A binder for the KH domain-containing protein of Limosilactobacillus faces two kinds of chemistry at once. The site is a helical surface rich in leucine, valine and alanine, bordered by arginines, so a partner has to displace water from nonpolar side chains while accommodating the positive charges beside them.

The target sequence is: MTEPDTKALIKALVAPLVRQPDKIRIAESDQGKFHRFKLTVDRRDVGRIIGRQGHVVSALRTVIEGSRSRQSHQKKIRFTVHDYRH

The starting design, a 72-residue minibinder, is: MSERNRRLSEALIELVEAIIRDFGDGGDISTETLEKWAESILKLLAEYFGIDDEEEYEEILKKVDEVLKKYQ

Predicted complex (target, then binder):
Amino acid sequence: MTEPDTKALIKALVAPLVRQPDKIRIAESDQGKFHRFKLTVDRRDVGRIIGRQGHVVSALRTVIEGSRSRQSHQKKIRFTVHDYRH
Amino acid sequence: MSERNRRLSEALIELVEAIIRDFGDGGDISTETLEKWAESILKLLAEYFGIDDEEEYEEILKKVDEVLKKYQ
């Protein structure tokens, strides 16, 4: 288990927000300057993750990206959500 | 409370409020589910990221409970 387990944090934050938790996917990439996590949810759940005016995804990003700021020699986390728009 | 922990606490409260506003009417997320979610997230935050002050932990839980009561 990676320390800390960012995938577990993301899954815990997102699972109650979606109607299809079995379709949650988290792609992880550690290349470049950032440790990247890309969230994919069912197409019909994307709006629930973003929220009005982006308020939900903004709060998610703050929690997720702030979870590692204490460990200076680890790469900063970058959190994104897959947007199905066309 | 550290600056990081304060910002994380505020973000968690903002997230709970946003969820209630967006899903409250006709939504399928129950208050029980939100309560369990908040407990799980605070546990993860405490274990991994240094909320080791019992008073601080309880204060955050109180604020989450107040937000949930506001929308019942």

Nothing here is measured in an experiment; structures and binding effects alike are computed predictions. At the start, binder helix 1 lies along target residues H55 to G66, binder helix 2 covers the target from P4 to P16, and D28, in the binder loop between them, pairs with target R19 and R48. Each step makes one or more replacements in the best design so far, called the baseline.

The first step is L8D/L15V/I41A/L44G, and predicted affinity falls. In the baseline, binder L8 rests against target V63 and G66, L15 against A59 and L60, I41 against A12 and L13, and L44 against L9. The variant cannot be placed reliably on the target. Shrinking three nonpolar side chains and charging a fourth probably erodes the hydrophobic face of both helices, though no single replacement can be blamed. The starting design stays.

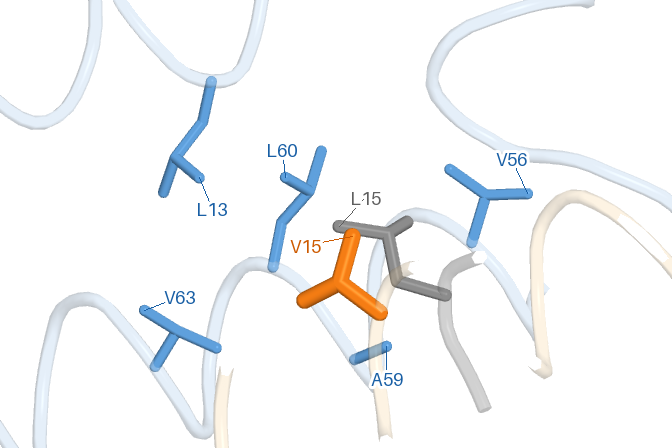
Binder replacement L15V, with the old side chain in gray, the new one in orange, and target L13, V56, A59, L60 and V63 in blue. Dashes in these pictures mark polar contacts in a single prediction; the text counts only contacts that most of the models share.

The next step is W37Y/L44M/Y48M/F49Q, all in helix 2, and predicted affinity rises sharply. Binder Y37 keeps the tryptophan's contacts with target L13 and P16 and its hydrogen bond to the L13 backbone, giving up the bond to A12. Binder M44 reaches target P4, A8, L9 and A12, where leucine met only L9. Binder M48 keeps target P4 and trades D5 for L9, while Q49 leaves target P4 and S67 and only grazes S69.

Elsewhere, binder L45 now meets target S67, E47 meets P4, and D22 forms a salt bridge with R52, although I29 loses L17. Flexible methionines may follow this nonpolar surface more closely, but the gain belongs to the four replacements together, and all enter the baseline.

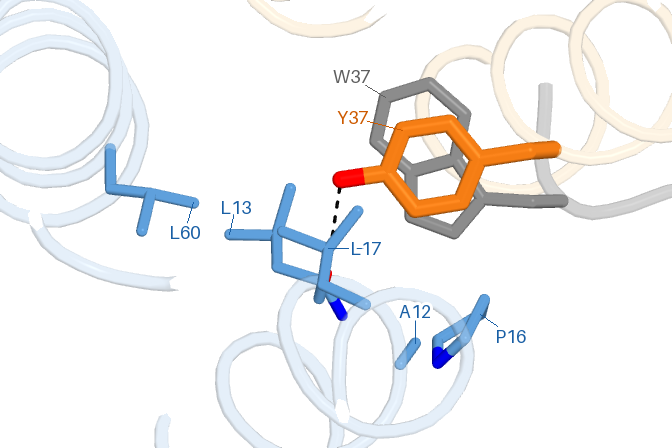
Binder replacement W37Y beside target A12, L13, P16, L17 and L60.

V64A, in binder helix 3, is expected to hurt greatly. Neither side chain has a lasting contact with the target, and a new hydrogen bond from binder Q49 to the target S67 backbone does not explain the loss. Valine may support the binder's own fold, and it is retained.

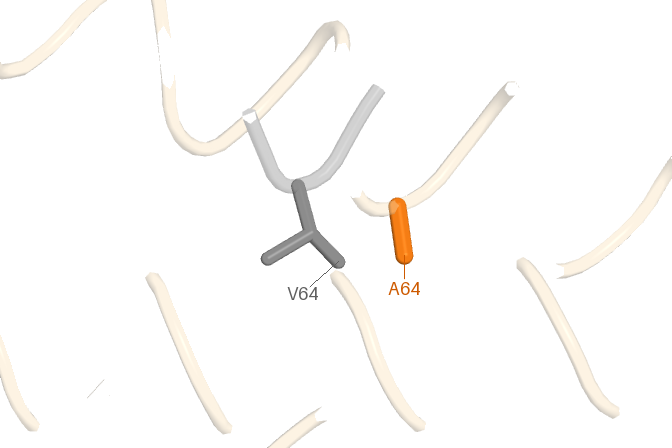
Binder replacement V64A, with no target residue near enough to draw.

With D28G, in the binder loop, predicted affinity falls. The aspartate's salt bridges to target R19 and R48 disappear, glycine offers no stable contact in return, and binder M44 loses target P4. The lost charge pairing is the likely cause, perhaps along with a looser loop, and D28 stays.

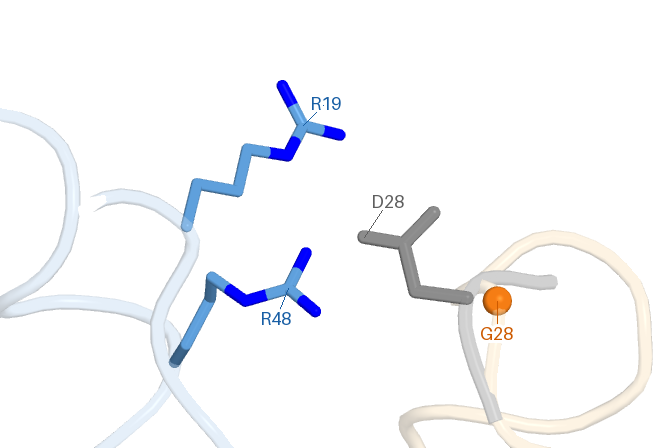
Binder replacement D28G beside target R19 and R48.

D28E, at the same position, leaves predicted affinity about level. Glutamate bridges to target R19 and R48 just as aspartate does, suggesting that the carboxylate matters more than the length of its tether. The baseline keeps aspartate.

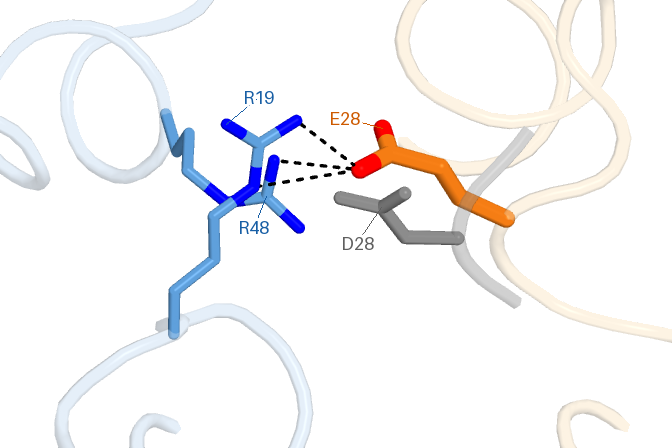
Binder replacement D28E with target R19 and R48.

Under L45E, in helix 2, predicted affinity falls steeply. The leucine sits against target L9, V63 and S67, which glutamate hardly reaches. Binder L8 also loses target G66, and binder M44 and E47 both lose target P4. A charge is costly to strip of water in a largely nonpolar patch, which may unsettle the neighbouring contacts as well. Leucine remains.

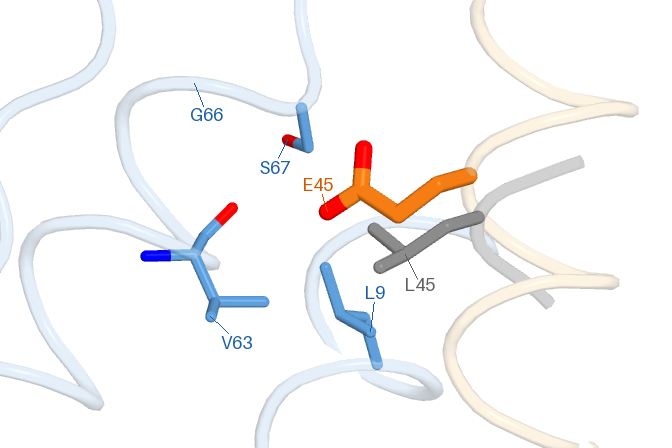
Binder replacement L45E among target L9, V63, G66 and S67.

The combination R4N/A18L/L45R/D52H is expected to hurt severely. In the baseline, binder R4 hydrogen-bonds to the backbone of target G66 and R68, near the like charge of R70. Binder A18 touches target H55 and V56, L45 fills its nonpolar patch, and loop residue D52 has no regular target partner. No dependable bound arrangement emerges for the variant, which is set aside. A charge at position 45 is a plausible culprit, given L45E, but the other replacements may contribute.

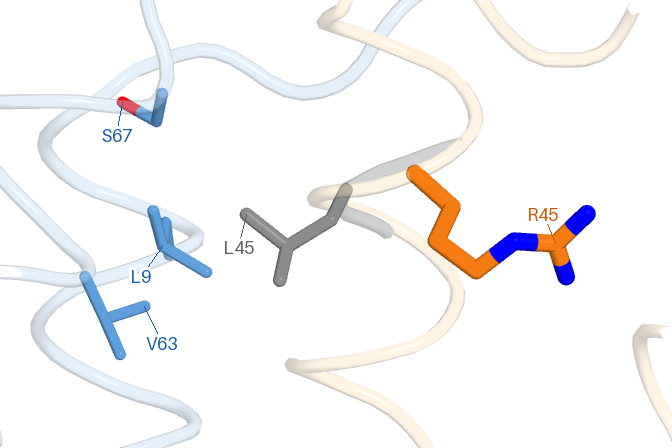
Binder replacement L45R, overlaid on the earlier design's pose, with target L9, V63 and S67.

With L12Y, in helix 1, predicted affinity falls. Leucine and tyrosine each only brush target V63, but binder L45 loses its contact with target S67. The larger ring may disturb how the binder's helices sit together, and the baseline is unchanged.

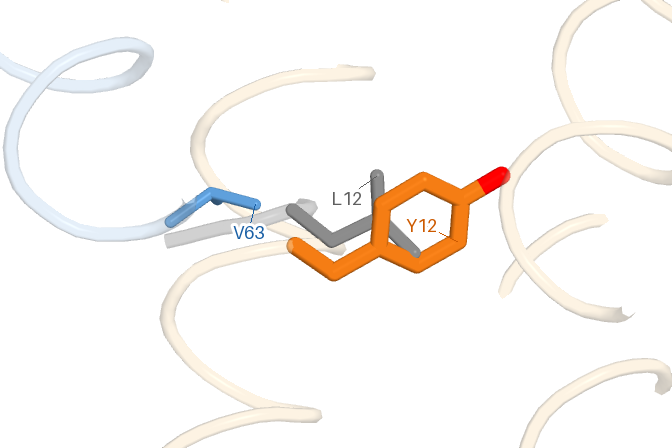
Binder replacement L12Y near target V63.

E14D, also in helix 1, makes little difference to predicted affinity. Both acids lie at the fringe of target A59, so shortening the side chain apparently sacrifices little while preserving the charge. Glutamate is kept.

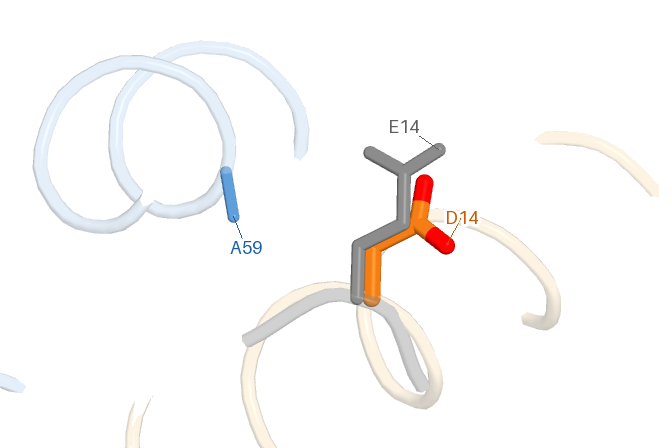
Binder replacement E14D near target A59.

M44W, in helix 2, is expected to hurt greatly. Methionine lies across target P4, A8, L9 and A12, whereas the tryptophan variant has no trustworthy placement on the target. A broad, rigid ring may not fit a space that accepts leucine or methionine, and M44 stays.

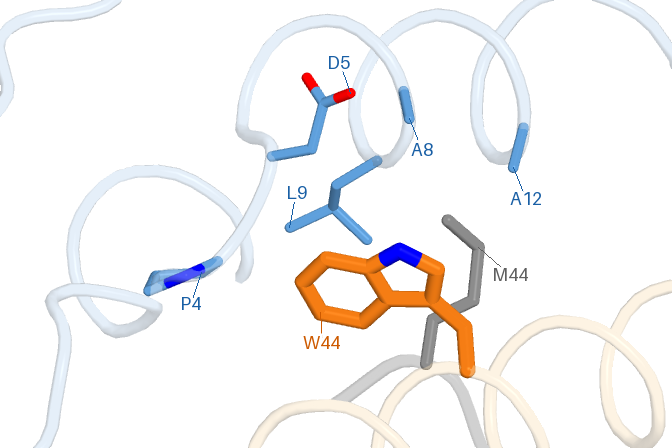
Binder replacement M44W with target P4, D5, A8, L9 and A12.

A11R, in helix 1, is expected to help. Arginine preserves the alanine's contact with target T62 and adds a hydrogen bond to the backbone of target G66. Binder L15 gains target V63 and D22 gains V56, while L8 loses G66 and binder R7 approaches the like charge of target R70. The long side chain seems to suit this spot because it can lie along the surface and still reach a backbone carbonyl. R11 joins the baseline.

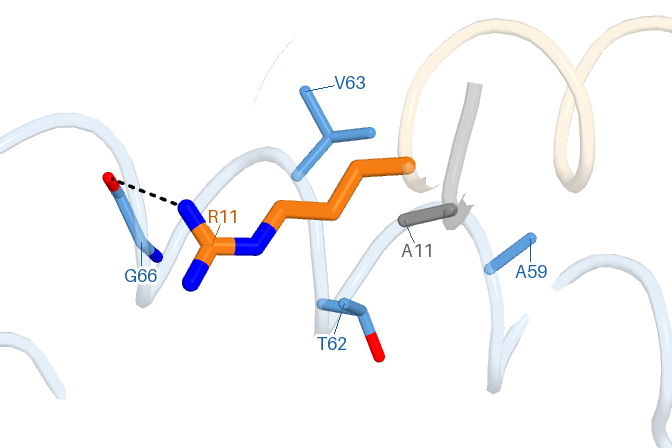
Binder replacement A11R with target A59, T62, V63 and G66.

Repeating D28E on this new baseline again leaves predicted affinity essentially unchanged. Either acid pairs with target R19 and R48, and aspartate is retained.

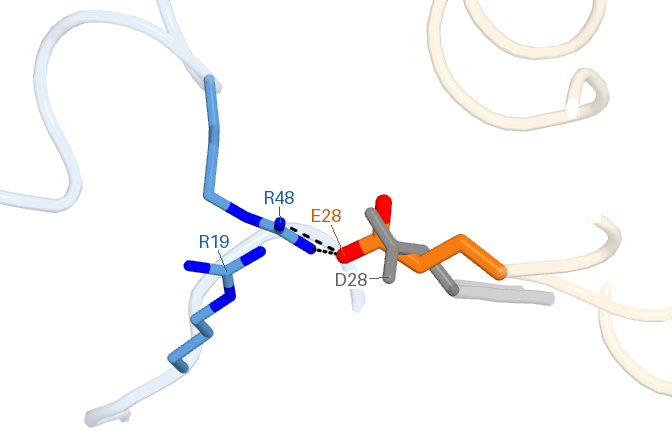
Binder replacement D28E beside target R19 and R48.

After R7E/F23W/D28E/E47L, predicted affinity falls sharply. In the baseline, binder R7 lies near target R70, F23 rests on L17 and R48, D28 pairs with R19 and R48, and E47 touches P4. The variant's position on the target is too uncertain for contacts to be assigned. Since D28E alone is neutral, suspicion turns to the other three replacements or to the combination. None is carried forward.

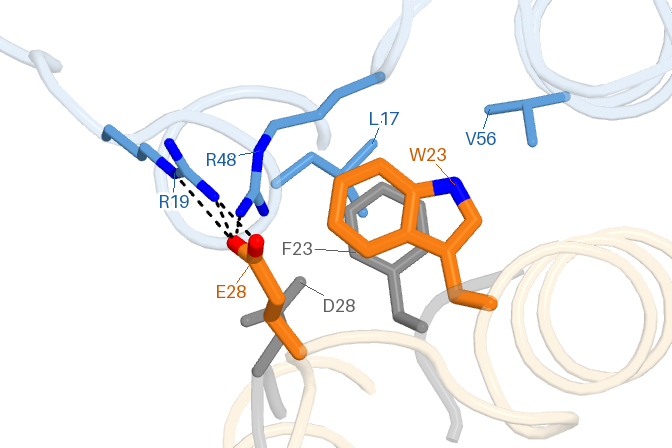
Binder replacements F23W and D28E with target L17, R19, R48 and V56.

With D22E/T33E, predicted affinity rises. In helix 1, binder E22 keeps the aspartate's contacts with target G51 and V56 and its hydrogen bond to the R52 backbone, and forms a salt bridge with R52 that D22 lacks in this baseline. Position 33, in helix 2, has no consistent target partner before or after. Binder R7 also settles against target R70, R11 against V63, and R21 against H55. The longer acid may reach the arginine more comfortably, but its effect is not separated from that of T33E. Both enter the baseline.

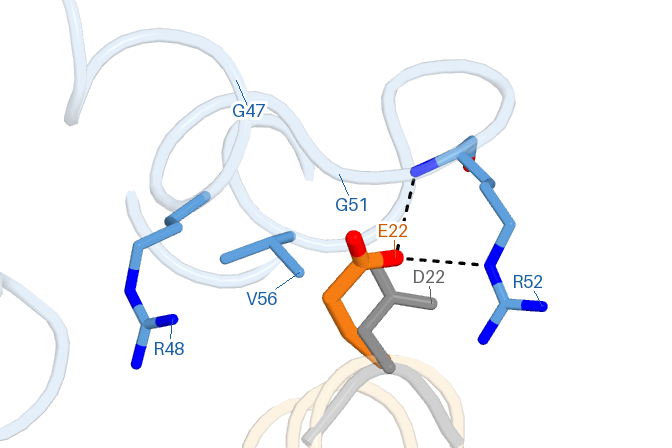
Binder replacement D22E with target G47, R48, G51, R52 and V56.

R21G, in helix 1, is expected neither to help nor to hurt appreciably. Glycine gives up the arginine's hydrogen bond and packing with target H55, while the backbone hydrogen bond to target R52 survives. The side-chain contacts therefore appear dispensable, though the baseline keeps R21.

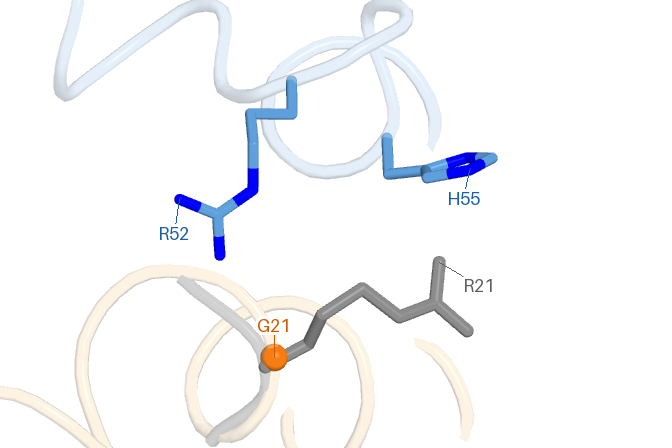
Binder replacement R21G beside target R52 and H55.

With E14K, predicted affinity falls a long way. Glutamate now rests against target A59, which lysine only skims, and farther off binder E47 loses target P4 and Q49 loses its packing against S67. Since aspartate is tolerated here, charge reversal is the likelier cause, perhaps through repulsion from the arginine-rich target or from the binder's own arginines. E14 stays.

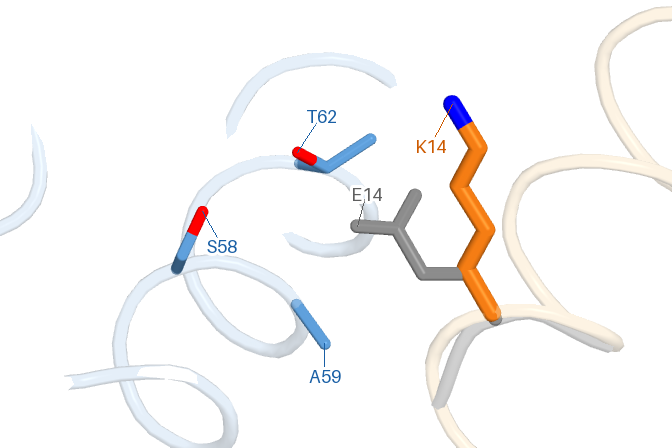
Binder replacement E14K near target S58, A59 and T62.

F23W, on its own in helix 1, is expected to hurt. Both rings lie against target L17 and R48, so the contacts do not explain the difference. The bulkier indole may fit less well, which could also account for part of the earlier loss with R7E/F23W/D28E/E47L. Phenylalanine is kept.

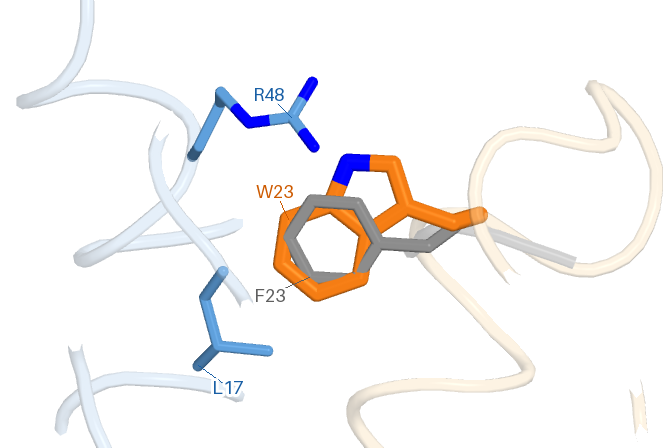
Binder replacement F23W with target L17 and R48.

The best design overall carries A11R/D22E/T33E/W37Y/L44M/Y48M/F49Q. Its predicted affinity is far above that of the start, and its interface is modelled with confidence.

Its sequence is: MSERNRRLSERLIELVEAIIREFGDGGDISTEELEKYAESILKMLAEMQGIDDEEEYEEILKKVDEVLKKYQ

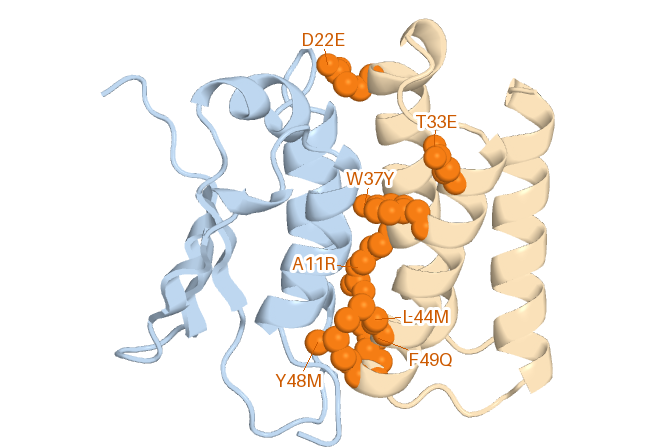
The whole final complex, with the target in pale blue, the binder in pale orange, and side chains that differ from the start as orange spheres.

The predictions favor a binder with a nonpolar centre: L15 against target A59, L60 and V63, I19 and F23 against L17, I41 against A12 and L13, and L45 against L9, V63 and S67. They favor, as a group, Y37 over target L13 and P16, methionines at 44 and 48 around target L9, and Q49, which ends up hydrogen-bonded to the backbone of target G66 and S67. At the rim, they favor an arginine at 11 reaching the target G66 backbone, either acid at 28 near target R48, an acid at 14, and glutamate at 22 facing target R52, introduced together with E33. They disfavor charge at 45, lysine at 14, glycine at 28, larger aromatic side chains at 12, 23 and 44, and wholesale thinning of the nonpolar face. Even V64, away from the target, is predicted to be better left intact than trimmed to alanine.